# Nanobody design against ribonuclease P protein component 4

The binder covers a patch of β-strands, bordered by loops and a helical segment, on ribonuclease P protein component 4 from Euryarchaeota. The strands present valine and leucine side chains, with prolines, tyrosines and arginines around them.

Target sequence: MSLARERIERLFELADEVHGDDPERATRYVERAREISTSERVRIPSHLKRRFCGSCGAHLVPGDNARVRLRPQDEHVVVRCLDCGATERYGYG

Starting nanobody (VHH): QLQLVESGGGLVQAGGSMRLSCAASRNIVNFYVGWHRQAPGKQRELVAKIEDGEITYADSVKGRFTISRDNTKNTVYLQMNSLKVEDTAVYYCAALDVSTLEIYWGQGTQVTVSS

The predicted pose of the binder on its target:
Amino acid sequence: MSLARERIERLFELADEVHGDDPERATRYVERAREISTSERVRIPSHLKRRFCGSCGAHLVPGDNARVRLRPQDEHVVVRCLDCGATERYGYG
Amino acid sequence: QLQLVESGGGLVQAGGSMRLSCAASRNIVNFYVGWHRQAPGKQRELVAKIEDGEITYADSVKGRFTISRDNTKNTVYLQMNSLKVEDTAVYYCAALDVSTLEIYWGQGTQVTVSS
């Protein structure tokens, strides 16, 4: 595991910890993780990519600012960012 | 990881009732849960789901089937009443971890409705 990967993962952990009290700070931690990803050319793992909005960059917490629904006819999970209204679709598995 | 084990399937006469159970290997309180089914030669289809406490049923089962969950037993149920031959299928339990968006499936239990 690279140092950059560790930093990215820790920033998402920090975002999760602070989101309830300070969602704007949670978003700034995610922004920092994305900057590290770009500068170090380290991919953000797919399970962490699902924790922010690809459109507005907000840190997402299902049941708070993200609405998650299963769409079985298409074999997708749909995530709607309630901050900006954007939707993203993820295939099963 | 999460393991799901369905039970309660079998042979039943049309008009009868049957209750399926799905035991989870750990706490599933923060999971969305559901039942799906696959008849021979057909695609898997949704039967019922619970998402954030919101219950959805397929039109073909509304009024006849009831999904419920018991978080203290880590178990999901499907009560099936007024069964029809077209309900014959393999029934699968599903659980979605909303934080990782990973979906888990059981191995399935056969339900056969005879006329």

Every structure here, and every gain, loss or tie, is a computational estimate rather than a measurement. Residues are numbered sequentially along each chain, not by an antibody scheme.

In the starting model, the binder's CDR3 rests L101 against target R50, V68, V77, V79 and Y90. In CDR2, E51 and E54 form salt bridges with target R69, while framework residues H36 and L46 touch target P72. Each round mutates the incumbent, the best design so far.

## Round 1: E51W + E102Q

The predicted effect of E51W + E102Q is strongly unfavorable for binding. In the incumbent, binder E51 pairs with target R69 and hydrogen-bonds to the backbone of target L70, while binder E102 has no steady contact. The variant cannot be placed reliably. A bulky tryptophan may not fit the polar site, though the two mutations are not separated.

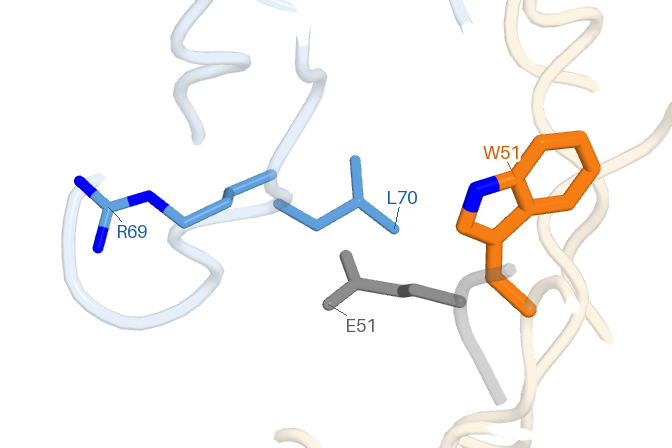
E51W beside target R69 and L70, with the old side chain gray, the new one orange and target residues blue. These views use one predicted model apiece and draw its polar contacts as dashes; only those that persist from model to model count as bonds in the text.

## Round 2: E51D + L101I

Consider E51D + L101I: relative to the incumbent, predicted affinity is sharply lowered. No dependable bound arrangement emerges. Aspartate keeps the charge but has less reach toward target R69, and isoleucine branches closer to the backbone where leucine meets the target's valines. Either change could be responsible.

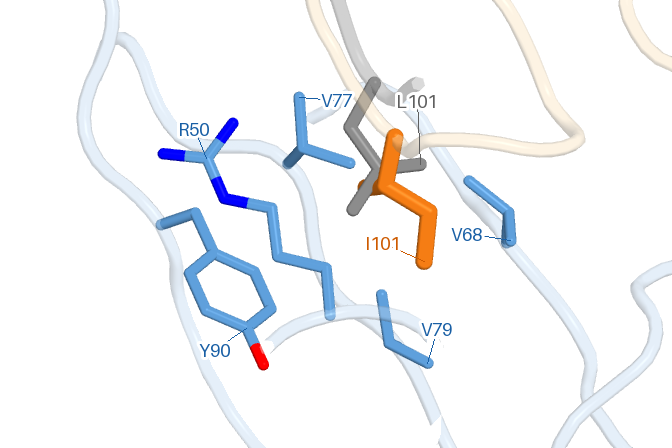
L101I with target R50, V68, V77, V79 and Y90.

## Round 3: E51Q

In this model, E51Q appears to leave the binder no better or worse at binding. Glutamine gives up glutamate's contacts with target R69 and L70 and hydrogen-bonds to the backbone of target V68. The binder shifts, losing the links from its L46, K49 and E54 to target P72, L70 and R69, respectively. Gains and losses seem to cancel, and the starting design stays.

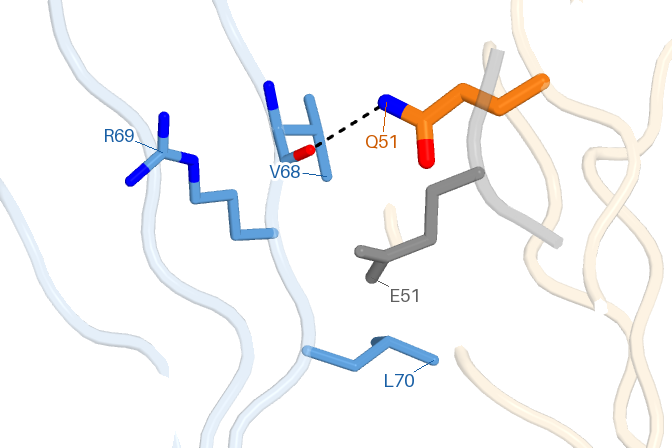
E51Q with target V68, R69 and L70.

## Round 4: E51Y + E54W

The takeaway for E51Y + E54W is that predicted binding deteriorates severely. Both CDR2 glutamates that pair with target R69 become aromatic, and the model finds no convincing complex. Lost charge pairing, added bulk or both may be the cause.

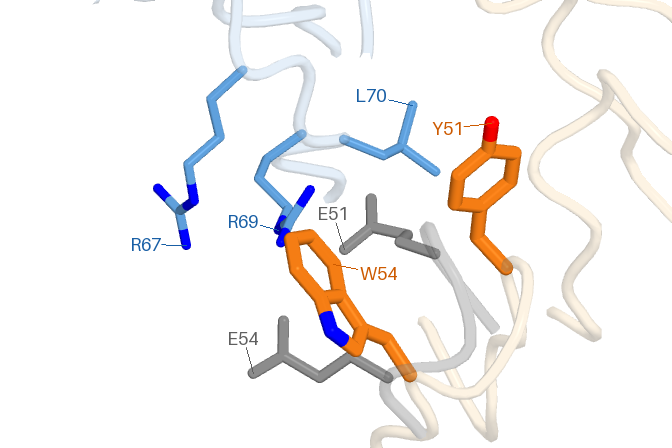
E51Y + E54W laid onto the earlier design's pose, with target R67, R69 and L70.

## Round 5: I55T + I103A

The computed effect of I55T + I103A is favorable for binding. In CDR3, I103 lies against target L70 and Y92. Alanine keeps the Y92 contact and adds a backbone-to-backbone hydrogen bond with it, perhaps because a small side chain lets the main chains approach. Position 55 in CDR2 has no steady contact before or after, but its contribution cannot be excluded.

The binder also shifts. Its Y32 moves from target V68 to P62, its L96 picks up target V68, and its R44 replaces H36 and L46 against target P72. Both mutations carry forward in the new incumbent.

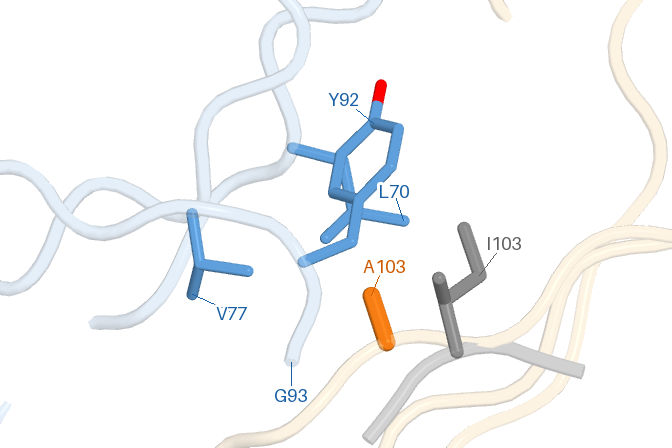
I103A with target L70, V77, Y92 and G93.

## Round 6: F31L + E51Q

With F31L + E51Q, predicted affinity is lowered relative to the new incumbent. Binder E51 now only grazes target V68, and glutamine makes a hydrogen bond to that residue's backbone. Position 31 in CDR1 has no steady contact either way. Elsewhere, binder H36 gains target P72 and binder T100 gains a backbone hydrogen bond to target R50, but binder Y32 and L101 lose target P62, and binder E102 loses target G93. These losses may outweigh the gains.

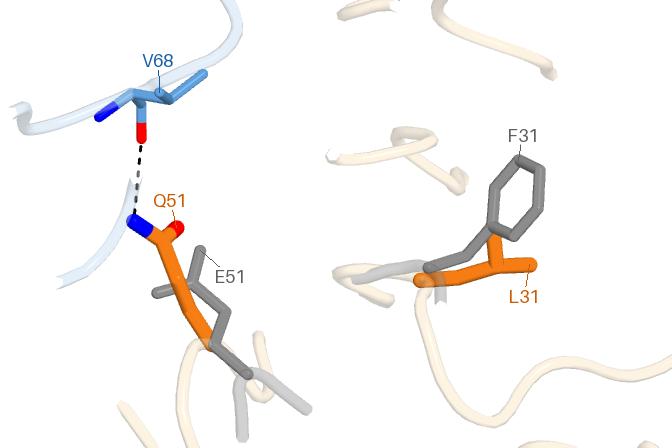
F31L + E51Q with target V68.

## Round 7: N30L + E102L

In this model, N30L + E102L appears to leave the binder much worse at binding. Position 30 in CDR1 has no steady contact as either residue, and leucine at 102 in CDR3 touches target G93 just as glutamate does. The contacts do not explain the drop.

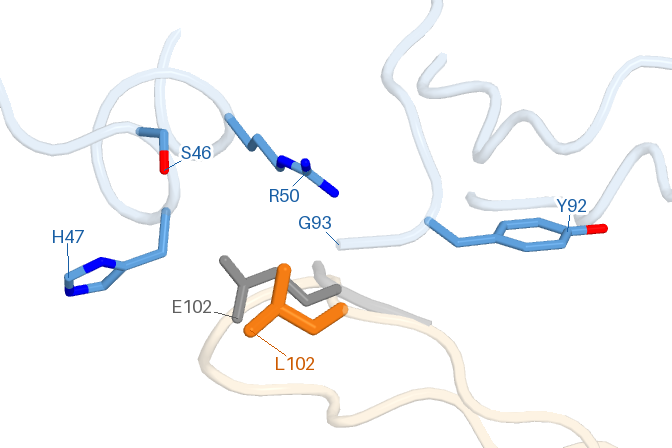
E102L with target S46, H47, R50, Y92 and G93.

## Round 8: S99Y

For S99Y, the prediction is that binding deteriorates sharply. S99 in CDR3 makes a backbone hydrogen bond to target R51, whereas the tyrosine variant has no reliable placement. The large ring may prevent the loop from taking the shape this bond requires.

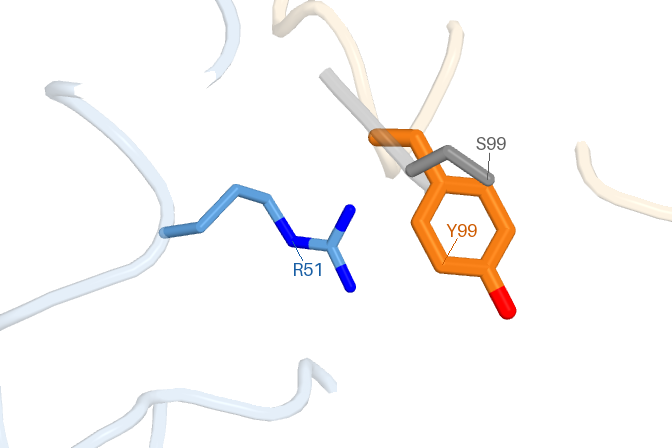
S99Y with target R51.

## Round 9: V98S + E102L

The modelled effect of V98S + E102L is highly unfavorable for binding. In the incumbent's CDR3, V98 brushes target P62 and E102 rests on target G93. The variant's position on the target is uncertain. E102L also features in the large drop of round 7, which makes it a suspect, although neither round tests it alone.

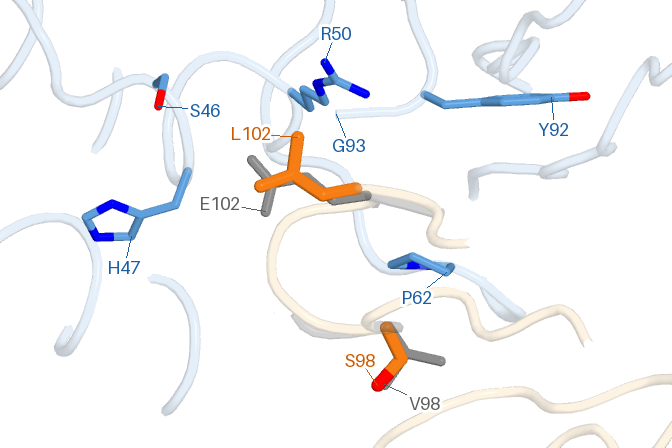
V98S + E102L with target S46, H47, R50, P62, Y92 and G93.

## Round 10: L101T

Consider L101T: expected affinity falls far below the incumbent's. Binder L101 nestles against target R50, P62, V68 and V79 and makes a backbone hydrogen bond to R50. With threonine, no trustworthy complex is found. A shorter, more polar side chain probably cannot fill this largely hydrophobic site.

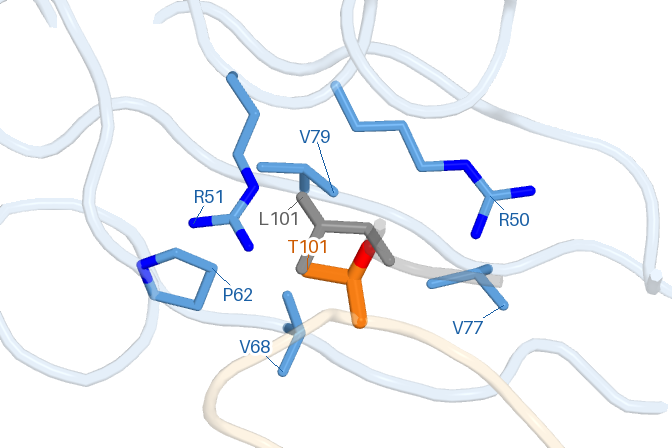
L101T with target R50, R51, P62, V68, V77 and V79.

## Round 11: Y32L + A103W

In this model, Y32L + A103W appears to make binding far weaker. The pair removes the CDR1 ring that lies on target P62 and adds bulk where the binder's backbone bonds to target Y92. The variant cannot be docked with confidence, and either mutation might account for that.

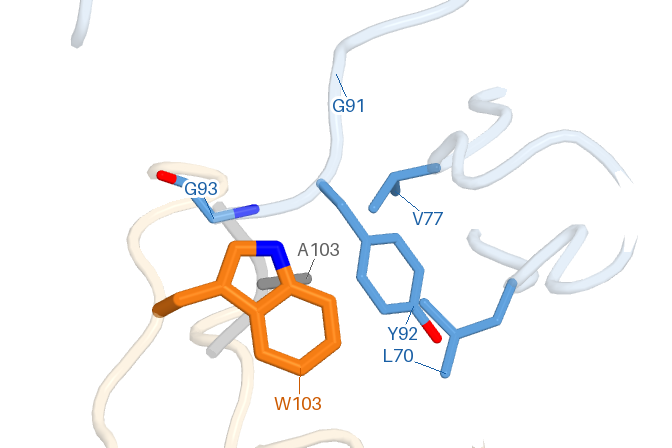
A103W with target L70, V77, G91, Y92 and G93.

## Round 12: Y32H + L101I

The takeaway for Y32H + L101I is a steep decline in predicted binding. Both original binder residues touch target P62, and the variant has no well-defined bound position. Histidine offers a smaller, more polar ring, and isoleucine reshapes the side chain facing target V68 and V79. Together with round 2, this suggests that hydrophobicity alone is not enough at 101, though L101I is not isolated.

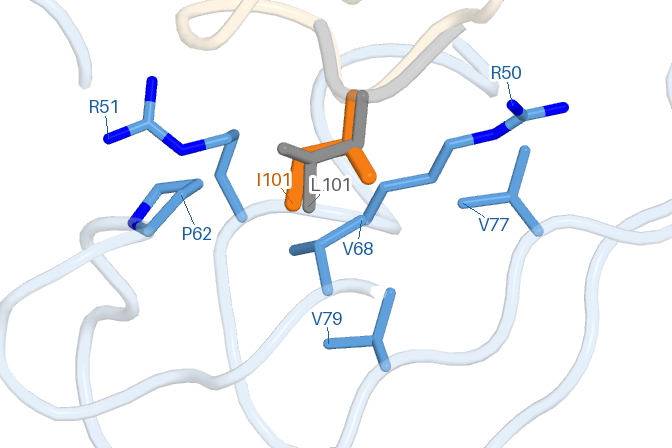
L101I with target R50, R51, P62, V68, V77 and V79.

## Round 13: Y32S + S99R

The predicted effect of Y32S + S99R is very unfavorable for binding. Serine removes the binder's ring from target P62, while arginine brings bulk and positive charge next to target R51. Both are plausible reasons why the model settles on no clear complex.

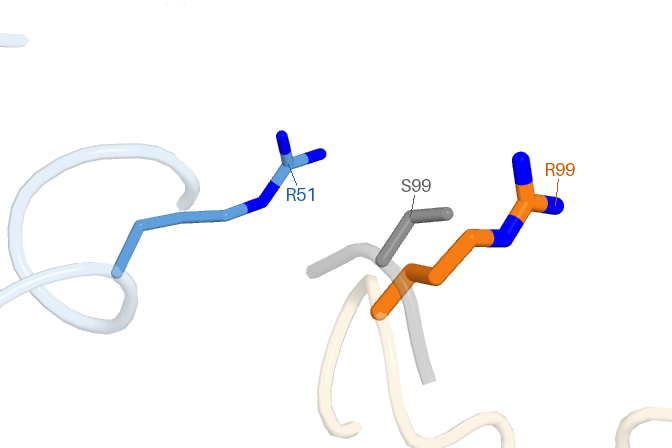
S99R with target R51.

## Round 14: S99Q + T100S

With S99Q + T100S, computed affinity is greatly lowered. Binder Q99 keeps the backbone hydrogen bond to target R51 and also leans against that residue. Binder T100 rests on target H47, whereas serine only skims H47 and R50. Further along CDR3, L101 loses target P62 and V79, and A103 loses its hydrogen bond with target Y92. The added contact apparently cannot make up for a poorly seated loop.

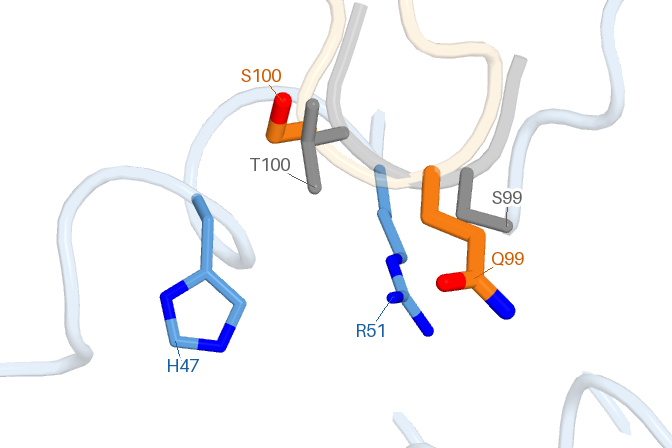
S99Q + T100S with target H47 and R51.

## Round 15: E51Q

In this model, E51Q appears to leave the binder better at binding the target. Glutamate's glancing contact with target V68 becomes a hydrogen bond to its backbone. Unlike a carboxylate, glutamine's amide can donate to a backbone carbonyl.

The same mutation is neutral in round 3, where it costs salt bridges to target R69. After round 5, binder E51 has no such bridge to lose, which may explain the difference. The result also points to F31L as the liability in round 6. E51Q joins I55T + I103A in the incumbent.

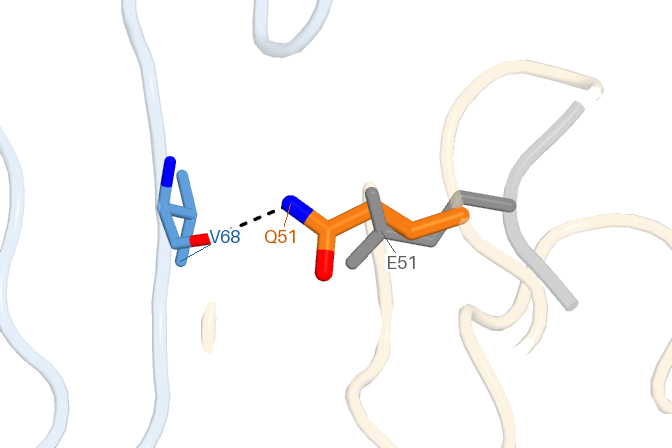
E51Q with target V68.

## Round 16: A103L

For A103L, predicted binding deteriorates greatly. Binder A103 touches target Y92 and bonds to it backbone to backbone, while the leucine variant yields no dependable placement. The larger side chain probably blocks that close approach, consistent with the bond's absence when isoleucine occupies this position.

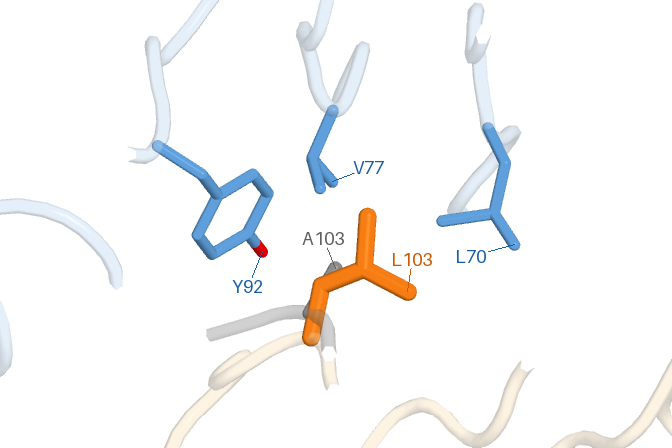
A103L with target L70, V77 and Y92.

## Round 17: S99T

The computed effect of S99T is unfavorable for binding. Serine's backbone hydrogen bond to target R51 gives way to faint contacts with target H47 and R51. As in round 14, binder L101 loses target P62 and V79, and binder A103 loses its bond with target Y92. Even an added methyl group seems to disturb the loop.

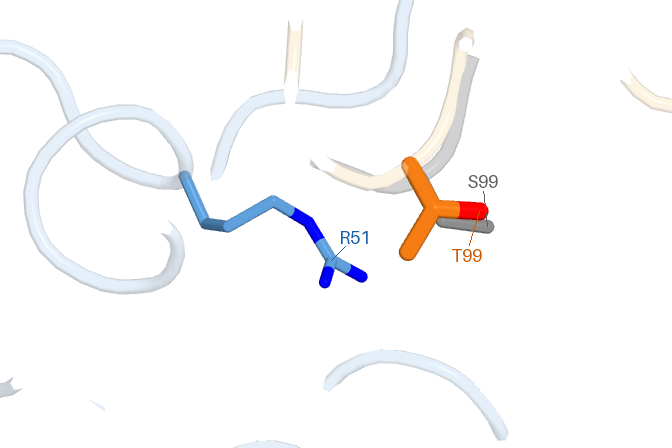
S99T with target R51.

## Final design: E51Q + I55T + I103A

The best design is the incumbent from round 15. It is predicted to bind far better than the starting nanobody, with moderate confidence in the modelled interface.

Final sequence: QLQLVESGGGLVQAGGSMRLSCAASRNIVNFYVGWHRQAPGKQRELVAKIQDGETTYADSVKGRFTISRDNTKNTVYLQMNSLKVEDTAVYYCAALDVSTLEAYWGQGTQVTVSS

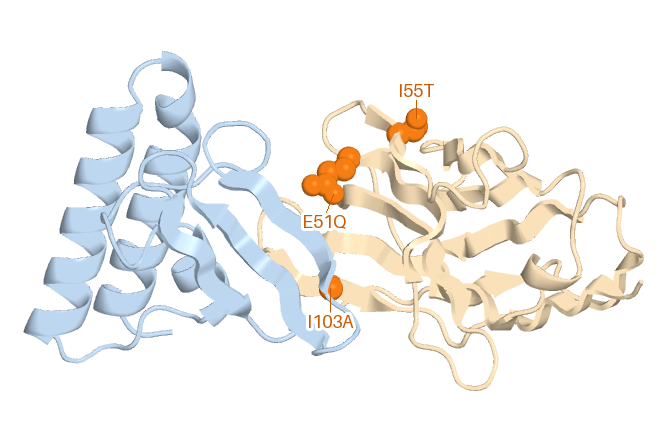
The whole final complex, with the target pale blue, the binder pale orange and the side chains changed by E51Q + I55T + I103A as orange spheres.

## What this target wants from a binder

The predictions favor an interface carried by CDR3, with backbone hydrogen bonds from binder S99, L101 and A103 to target R51, R50 and Y92, respectively. They favor leucine at binder 101 to fill the site around target P62, V68 and V79, flanked by small residues: serine at 99 and alanine at 103. In this arrangement, a neutral amide at binder 51 suits the backbone of target V68.

Supporting contacts come from binder Y32 and V98 on target P62, binder L96 on target V68 and V77, and framework R44 and W105 around target P72.

The predictions argue against enlarging binder 99 or 103, placing a short polar residue at 101, or replacing F31 with leucine, even though F31 has no steady target contact. Binder Y32, V98, T100 and E102 also look worth keeping, although that evidence comes only from paired mutations.